A binder to this site on a luciferase-like monooxygenase from Actinomycetes faces a mixed chemical problem. Helices and strands place nonpolar side chains beside polar and charged ones, so the binder must cover the greasy surface without stripping water from polar groups that it cannot pair. Here the binder is a nanobody, with residues numbered sequentially along each chain rather than by an antibody scheme. All structures are computed, and each verdict rests on a predicted interface score, not a measured affinity.

Target sequence: MYSRRHIDLLRVVSADVVVAEDEATARELATGYGLWVRSIRSGEGAIPFPTPDEARAHHWSAADRELVADRTQTQFVGSPAGVADQLEVLRDATGADELLITTITHDHADRVRSYELLAEEWARR

Starting nanobody: QVQLQESGGGLVQPGGSLRLSCAASGTLSSIKLMGWYRQAPGKERELVASIWSSGSTNYAESVEGRFTISRDNVKNTLYLQMNSLKPEDTAMYYCRDIFRRSWGQGTQVTVSS

Structure prediction before any mutation:
């Protein structure tokens, strides 16, 4: 494939992540993800990302759980080292050249901190 | 959640063949990427082969040309055909839904020297 130089095939794989200093904090920040995905998929339009309390108050039907399962089962949530370890496995298994990281949280500061923590950890590898 | 169950392992002589199977409880065609991993005693778990739902495959260099990954979406089964087996192929073999990060229980392959 390579009689021409400078033609690169780039594989980009997306991963939704929530990183915090420790796993318990990251799981707290990620609590609203399923409800947020549900709001998009149910046709009512995206709600603001819920607080943990709002998400815990939601009454989940079996249908709603099934509606969001693919996203909640594939999100990466945890400490910087734990998430980075999992992303390396994903990169290797997919052959990805780049990982596109997306994060959503209720507070913007938490979103920024998640990107910072992951970027710092990734740079050490 | 998809449940995965491996089978087909066993004891085989060098140069022999085995076919591993991985039964999935859900619809295999909806799983974007499946893989076979192996773990030899005292070593880390390593990717052996992977297959996309499109049919595209990848192989570890150590097994390329000897192993073939395939999927049967009607039977919801992932396969690994292992030919020309060597003692260094001895390991516990696991199938995996790579994006969901779920594992089977594993099946032992032992190649006697």
């Amino acid at each position: 494939m390579y009689s021409r130089r400078h033609i690169d095939l780039l594989r980009v794989v997306s991963a939704d992540v929530v990183v915090a200093e420790d796993e318990a904090t990251a799981r707290e920040l990620a609590t609203g993800y399923g409800l947020w995905v549900r709001s998009i998929r149910s046709g009512e339009g995206a709600i603001p990302f819920p607080t943990p309390d709002e998400a815990r108050a939601h009454h989940w039907s079996a249908a709603d759980r099934e509606l969001v399962a693919d996203r909640t089962q594939t999100q990466f949530v945890g400490s910087p080292a734990g998430v980075a370890d999992q992303l390396e496995v994903l990169r290797d298994a997919t052959g990805a050249d780049e990982l596109l990281i997306t994060t959503i949280t209720h507070d913007h500061a938490d979103r920024v901190r998640s990107y910072e923590l992951l970027a710092e950890e990734w740079a050490r590898r | 959640q998809v449940q995965l169950q491996e089978s087909g392992g066993g004891l085989v002589q060098p140069g022999g063949s085995l076919r591993l199977s991985c039964a999935a409880s859900g619809t295999l065609s909806s799983i974007k990427l499946m893989g076979w991993y192996r773990q030899a005693p005292g070593k880390e778990r390593e990717l052996v082969a992977s297959i996309w739902s499109s049919g595209s495959t990848n192989y570890a260099e150590s097994v390329e040309g000897r192993f073939t990954i395939s999927r049967d979406n009607v039977k919801n089964t992932l396969y690994l055909q292992m030919n020309s087996l060597k003692p260094e192929d001895t390991a516990m073999y696991y199938c995996r839904d790579i994006f969901r990060r779920s594992w089977g229980q594993g099946t032992q392959v032992t190649v006697s020297s």

In the starting model, the binder's L33 (CDR1) and W52 (CDR2) rest on the target's T94, while framework L47 and CDR3 I98 lie against the target's A93. Further along CDR3, F99 makes nonpolar contacts, and R100 and R101 supply hydrogen bonds. Each variant is built on the best design so far and compared with it. Replacements always name binder residues.

We begin with W52->N, which removes the CDR2 indole resting on the target's T94. Computed binding goes down sharply, and the variant has no reliable pose. A small polar amide probably cannot replace the broad surface that tryptophan offers the threonine.

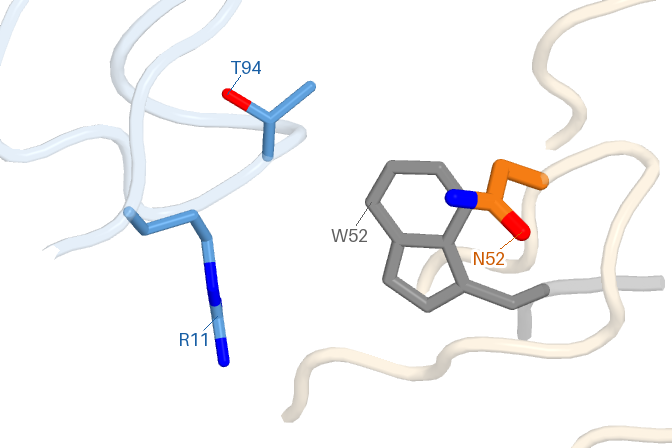
W52->N near the target's R11 and T94, with the old side chain gray, the new one orange and target residues blue. The close-ups each come from a single predicted structure, whose polar contacts are dashed; the description keeps to bonds found in a majority of the models.

L33->V/F99->R shortens the leucine on the target's T94 and puts a charge in place of the ring touching the target's V13, L90 and T94. The pair is far inferior by the score. No convincing complex emerges. Lost reach and a charge among nonpolar groups are both plausible causes, and this variant cannot separate them.

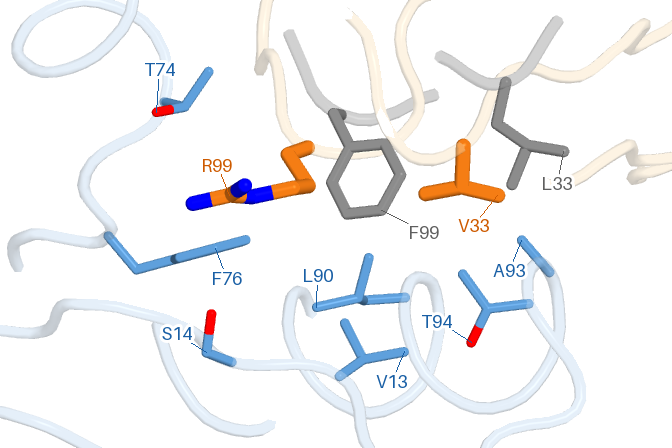
L33->V/F99->R, with target residues including V13, F76, L90 and T94.

In CDR3, R100->L replaces the arginine that hydrogen-bonds to the target's Q73. This variant is expected to be a much weaker binder. Its placement is uncertain, but leucine has no side-chain donor, so losing the bond to the glutamine is a likely cost.

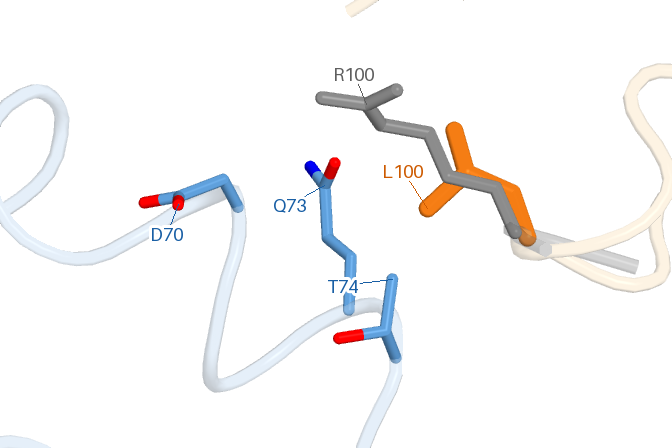
R100->L laid onto the earlier design's pose, beside the target's D70, Q73 and T74.

L33->F/S50->T enlarges both the leucine on the target's T94 and a CDR2 serine that only grazes the target's A93. It underperforms badly in silico. With no trustworthy pose to inspect, we can only suspect that one or both larger side chains crowd this end of the helix.

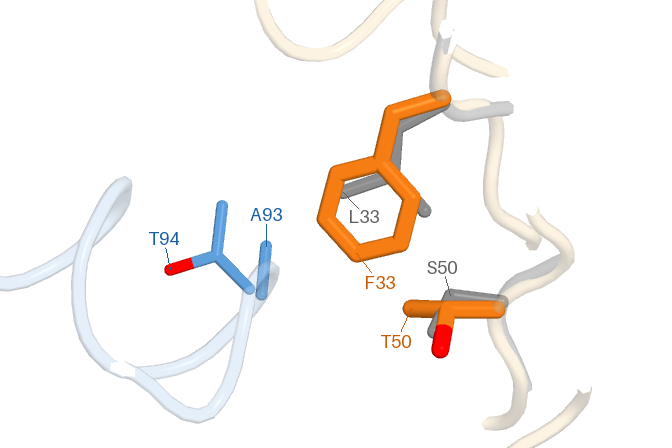
L33->F/S50->T laid onto the earlier design's pose, next to the target's A93 and T94.

L33->H sets an imidazole where leucine meets the target's T94. The replacement is expected to hurt greatly, and the nanobody finds no dependable position. A flat, polar ring may be a poor substitute for a branched hydrocarbon here.

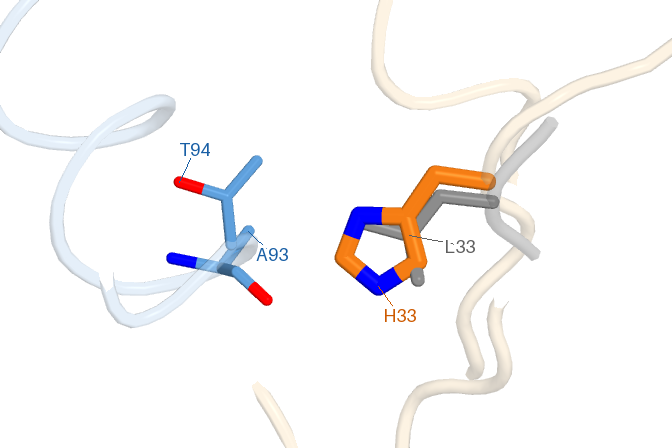
L33->H beside the target's A93 and T94.

L33->P/W52->F alters both of those neighbors of the target's T94, keeping each nonpolar. Computed binding goes down, and the docking is again unresolved. Proline constrains the backbone and phenylalanine covers less area than tryptophan, so either could loosen the fit.

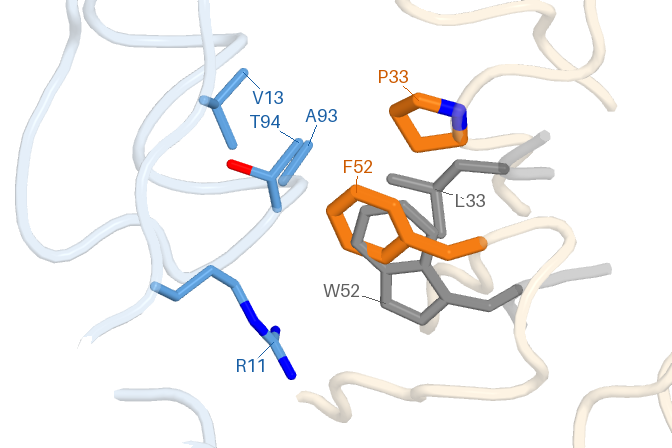
L33->P/W52->F, with the target's R11, V13, A93 and T94.

L33->Y gives the same CDR1 contact with the target's T94 a large phenolic ring. By the score, the variant is far inferior. It yields no credible pose. Together with histidine, tyrosine suggests that the space suits leucine's shape better than a ring.

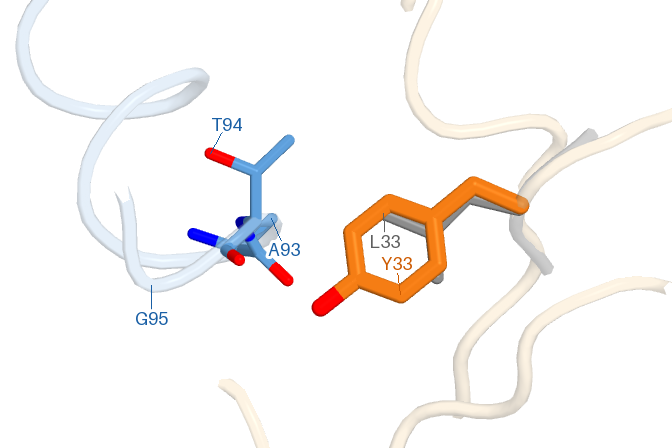
L33->Y laid onto the earlier design's pose, by the target's A93, T94 and G95.

L28->I/N58->F changes a CDR1 residue with no persistent target contact and a CDR2 asparagine that just brushes the target's R11. This variant outperforms the starting design in silico and becomes the best design so far, so both replacements are carried forward. I28 still makes no lasting contact, whereas F58 lies across the target's A93, T94 and G95. Small residues leave a helix end accessible to a flat ring, which makes F58 the likelier contributor, although neither replacement is tested alone.

The surrounding contacts also change. The binder's W52 now reaches the target's V13, and the binder's F99 sits against T74, F76 and L90. The binder's R101 loses its contact with F76 and its hydrogen bond to Q86, though it still leans on that glutamine.

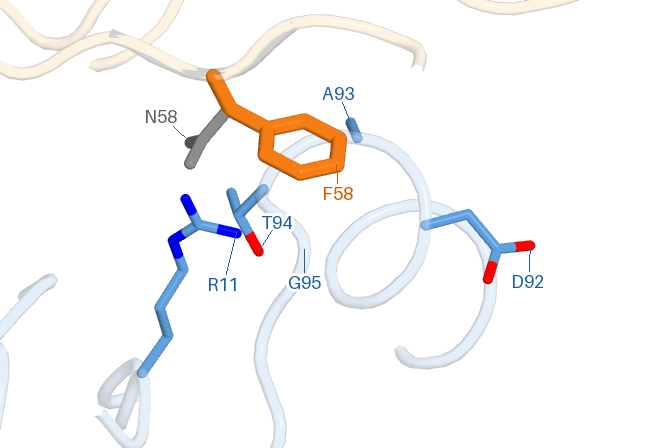
N58->F, with the old binder laid onto the new pose, near the target's R11, A93, T94 and G95.

S56->I replaces a CDR2 serine that lies against the target's Y2 in this new model. Computed binding falls steeply. The isoleucine holds no regular contact with the target, and the binder's F58 loses touch with A93. A bulkier, branched side chain may disturb the loop that presents the ring.

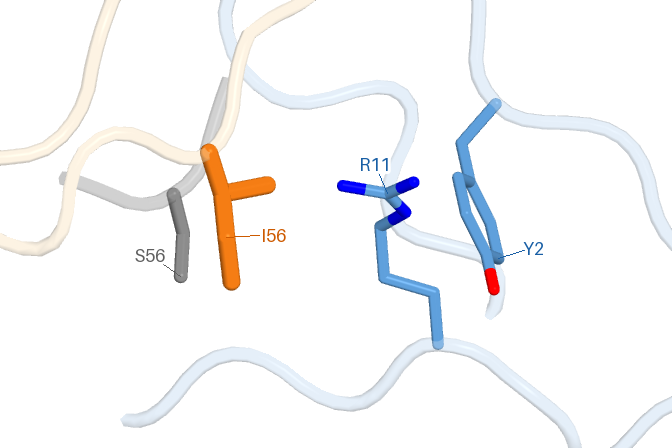
S56->I with the target's Y2 and R11.

S50->L/R96->H replaces a serine that now hydrogen-bonds to the backbone of the target's A93, along with a CDR3 arginine at the fringe of the target's V89. The expected result is a much weaker binder, and no pose can be assigned with confidence. Leucine cannot make the serine's hydrogen bond and needs more room, but the histidine may share the blame.

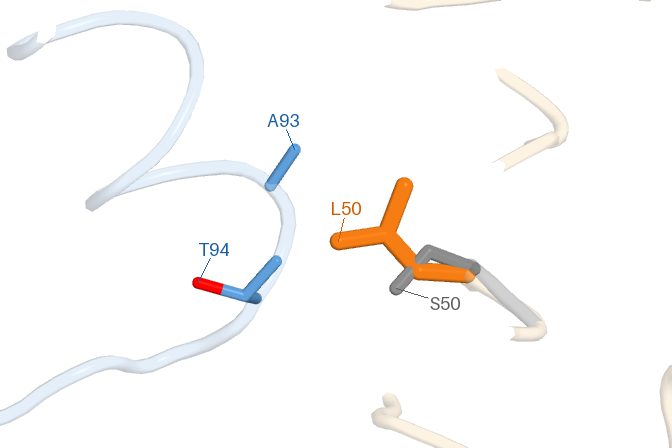
S50->L laid onto the earlier design's pose, beside the target's A93 and T94.

F99->R, this time alone, exchanges the ring that meets the target's T74, F76 and L90 for a long cation. It is expected to hurt severely. The model settles on no clear arrangement, plausibly because this largely nonpolar patch offers little to repay the dehydration of a guanidinium group.

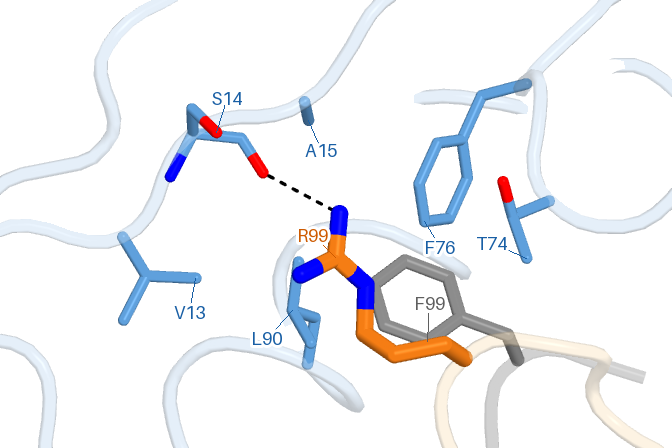
F99->R among target residues including V13, T74, F76 and L90.

S50->T adds a methyl group to the serine bonded to the backbone of the target's A93. The variant underperforms in silico. Threonine keeps a hydroxyl, yet the hydrogen bond disappears and only a glancing contact remains. The binder's F58 comes off A93 and T94, and the target's F76 loses the binder's F99 while regaining R101. Apparently even a methyl is enough to upset this close approach.

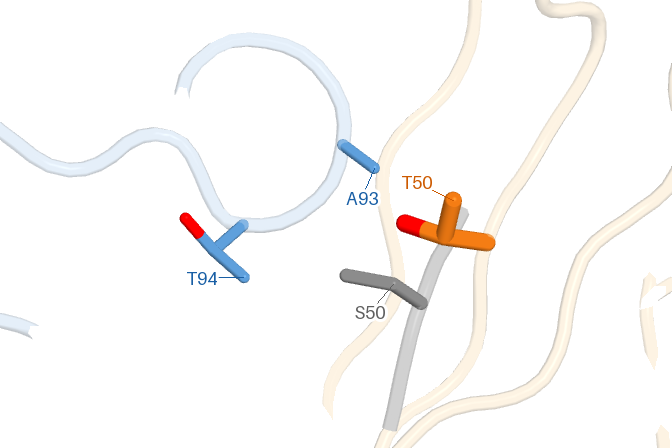
S50->T next to the target's A93 and T94.

R96->V/F99->E removes the arginine skirting the target's V89 and puts an acid in place of the ring on T74, F76 and L90. The pair is inferior by the score. V96 has no stable target contact, and E99 keeps only T74. The binder's R101 returns to F76, while F58 loses A93. A carboxylate probably suits these nonpolar surroundings poorly, though its effect is entangled with that of the valine.

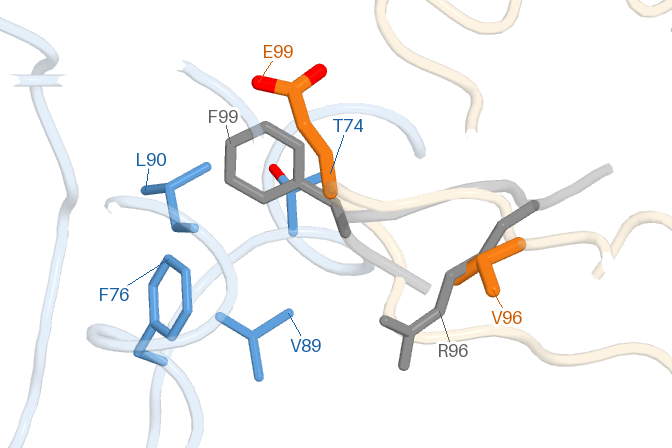
R96->V/F99->E with the target's T74, F76, V89 and L90.

R96->G/R101->K changes the CDR3 arginines that lie near the target's V89 and against its Q86. Computed binding drops a long way, leaving no pose worth interpreting. Glycine may make the loop more flexible, and lysine keeps the charge without arginine's flat array of donors. Either could matter.

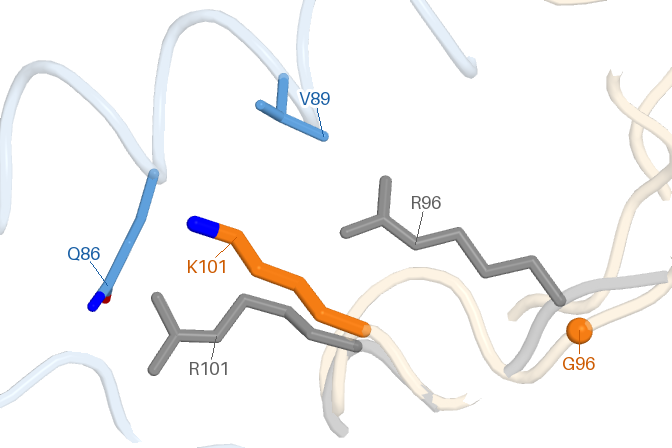
R96->G/R101->K laid onto the earlier design's pose, near the target's Q86 and V89.

F99->L trades the ring on the target's T74, F76 and L90 for a smaller aliphatic side chain. The variant is far superior by the score and is carried forward as the best design so far. L99 keeps only the contact with T74, so its own contacts do not explain the gain. In this model, however, the binder's R101 lies on F76 and hydrogen-bonds to Q86 again. A compact, uncharged side chain may let CDR3 seat better, without the dehydration cost of arginine or glutamate.

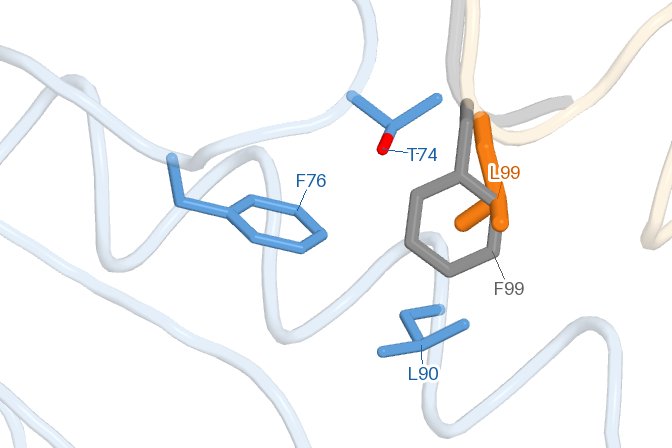
F99->L beside the target's T74, F76 and L90.

L33->V, now on its own, shortens the leucine on the target's T94 by one carbon. It is expected to be a far weaker binder, and its position on the target is undetermined. Since both a smaller hydrocarbon and the rings fare poorly, this position seems to need leucine's particular length and branching.

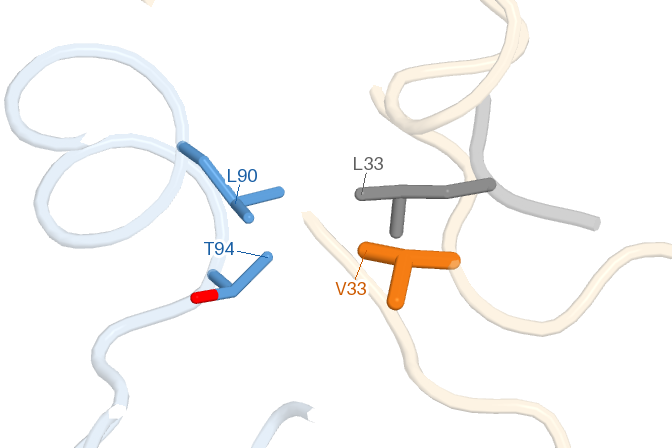
L33->V near the target's L90 and T94.

R101->T shortens the CDR3 residue that rests on the target's F76 and Q86 and hydrogen-bonds to the latter. This variant underperforms by a wide margin in silico. T101 makes no sustained contact, and the pose shifts, bringing the binder's K32 against the target's D70 and T74. Threonine presumably lacks the reach to anchor this side of the interface.

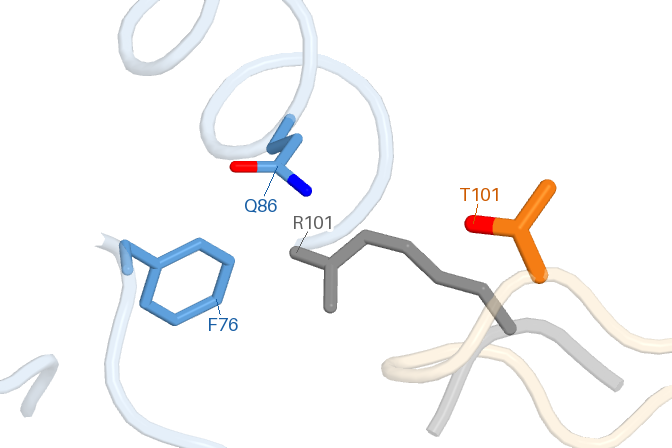
R101->T with the target's F76 and Q86.

The best design overall carries L28->I/N58->F/F99->L. Its interface is predicted with confidence, and it is expected to be a much stronger binder than the starting nanobody.

Final nanobody: QVQLQESGGGLVQPGGSLRLSCAASGTISSIKLMGWYRQAPGKERELVASIWSSGSTFYAESVEGRFTISRDNVKNTLYLQMNSLKPEDTAMYYCRDILRRSWGQGTQVTVSS

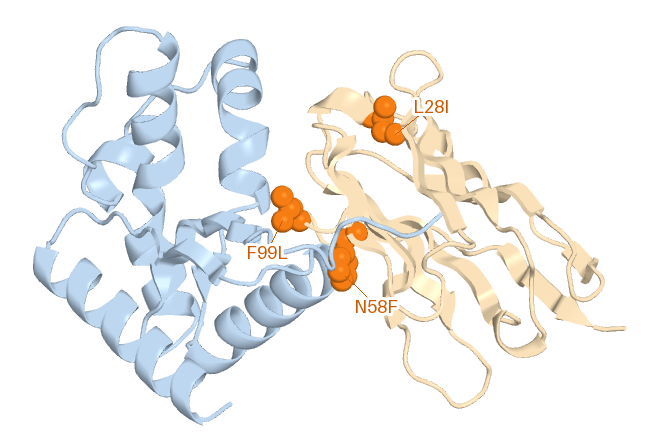
The whole final complex, with the target pale blue, the binder pale orange and the side chains that differ from the start as orange spheres.

The predictions favor a closely fitted, mostly nonpolar cover over the target's A93, T94 and G95. On the binder, that means leucine at 33, tryptophan at 52 and probably phenylalanine at 58, supported by L47 and I98, which are never varied. Serine is preferred at 50, where it can hydrogen-bond to the target's backbone, and over isoleucine at 56. In CDR3, the predictions favor a compact leucine at 99 against the target's T74, followed by arginine at 100 for Q73 and at 101 for F76 and Q86. The binder's R96 changes only alongside other residues, so its role remains open.

What the predictions disfavor is a ring or a shorter side chain at 33, extra bulk at 50 or 56, a small polar residue at 52, a charge at 99, and side chains at 100 or 101 that cannot reach and hydrogen-bond to the target's glutamines.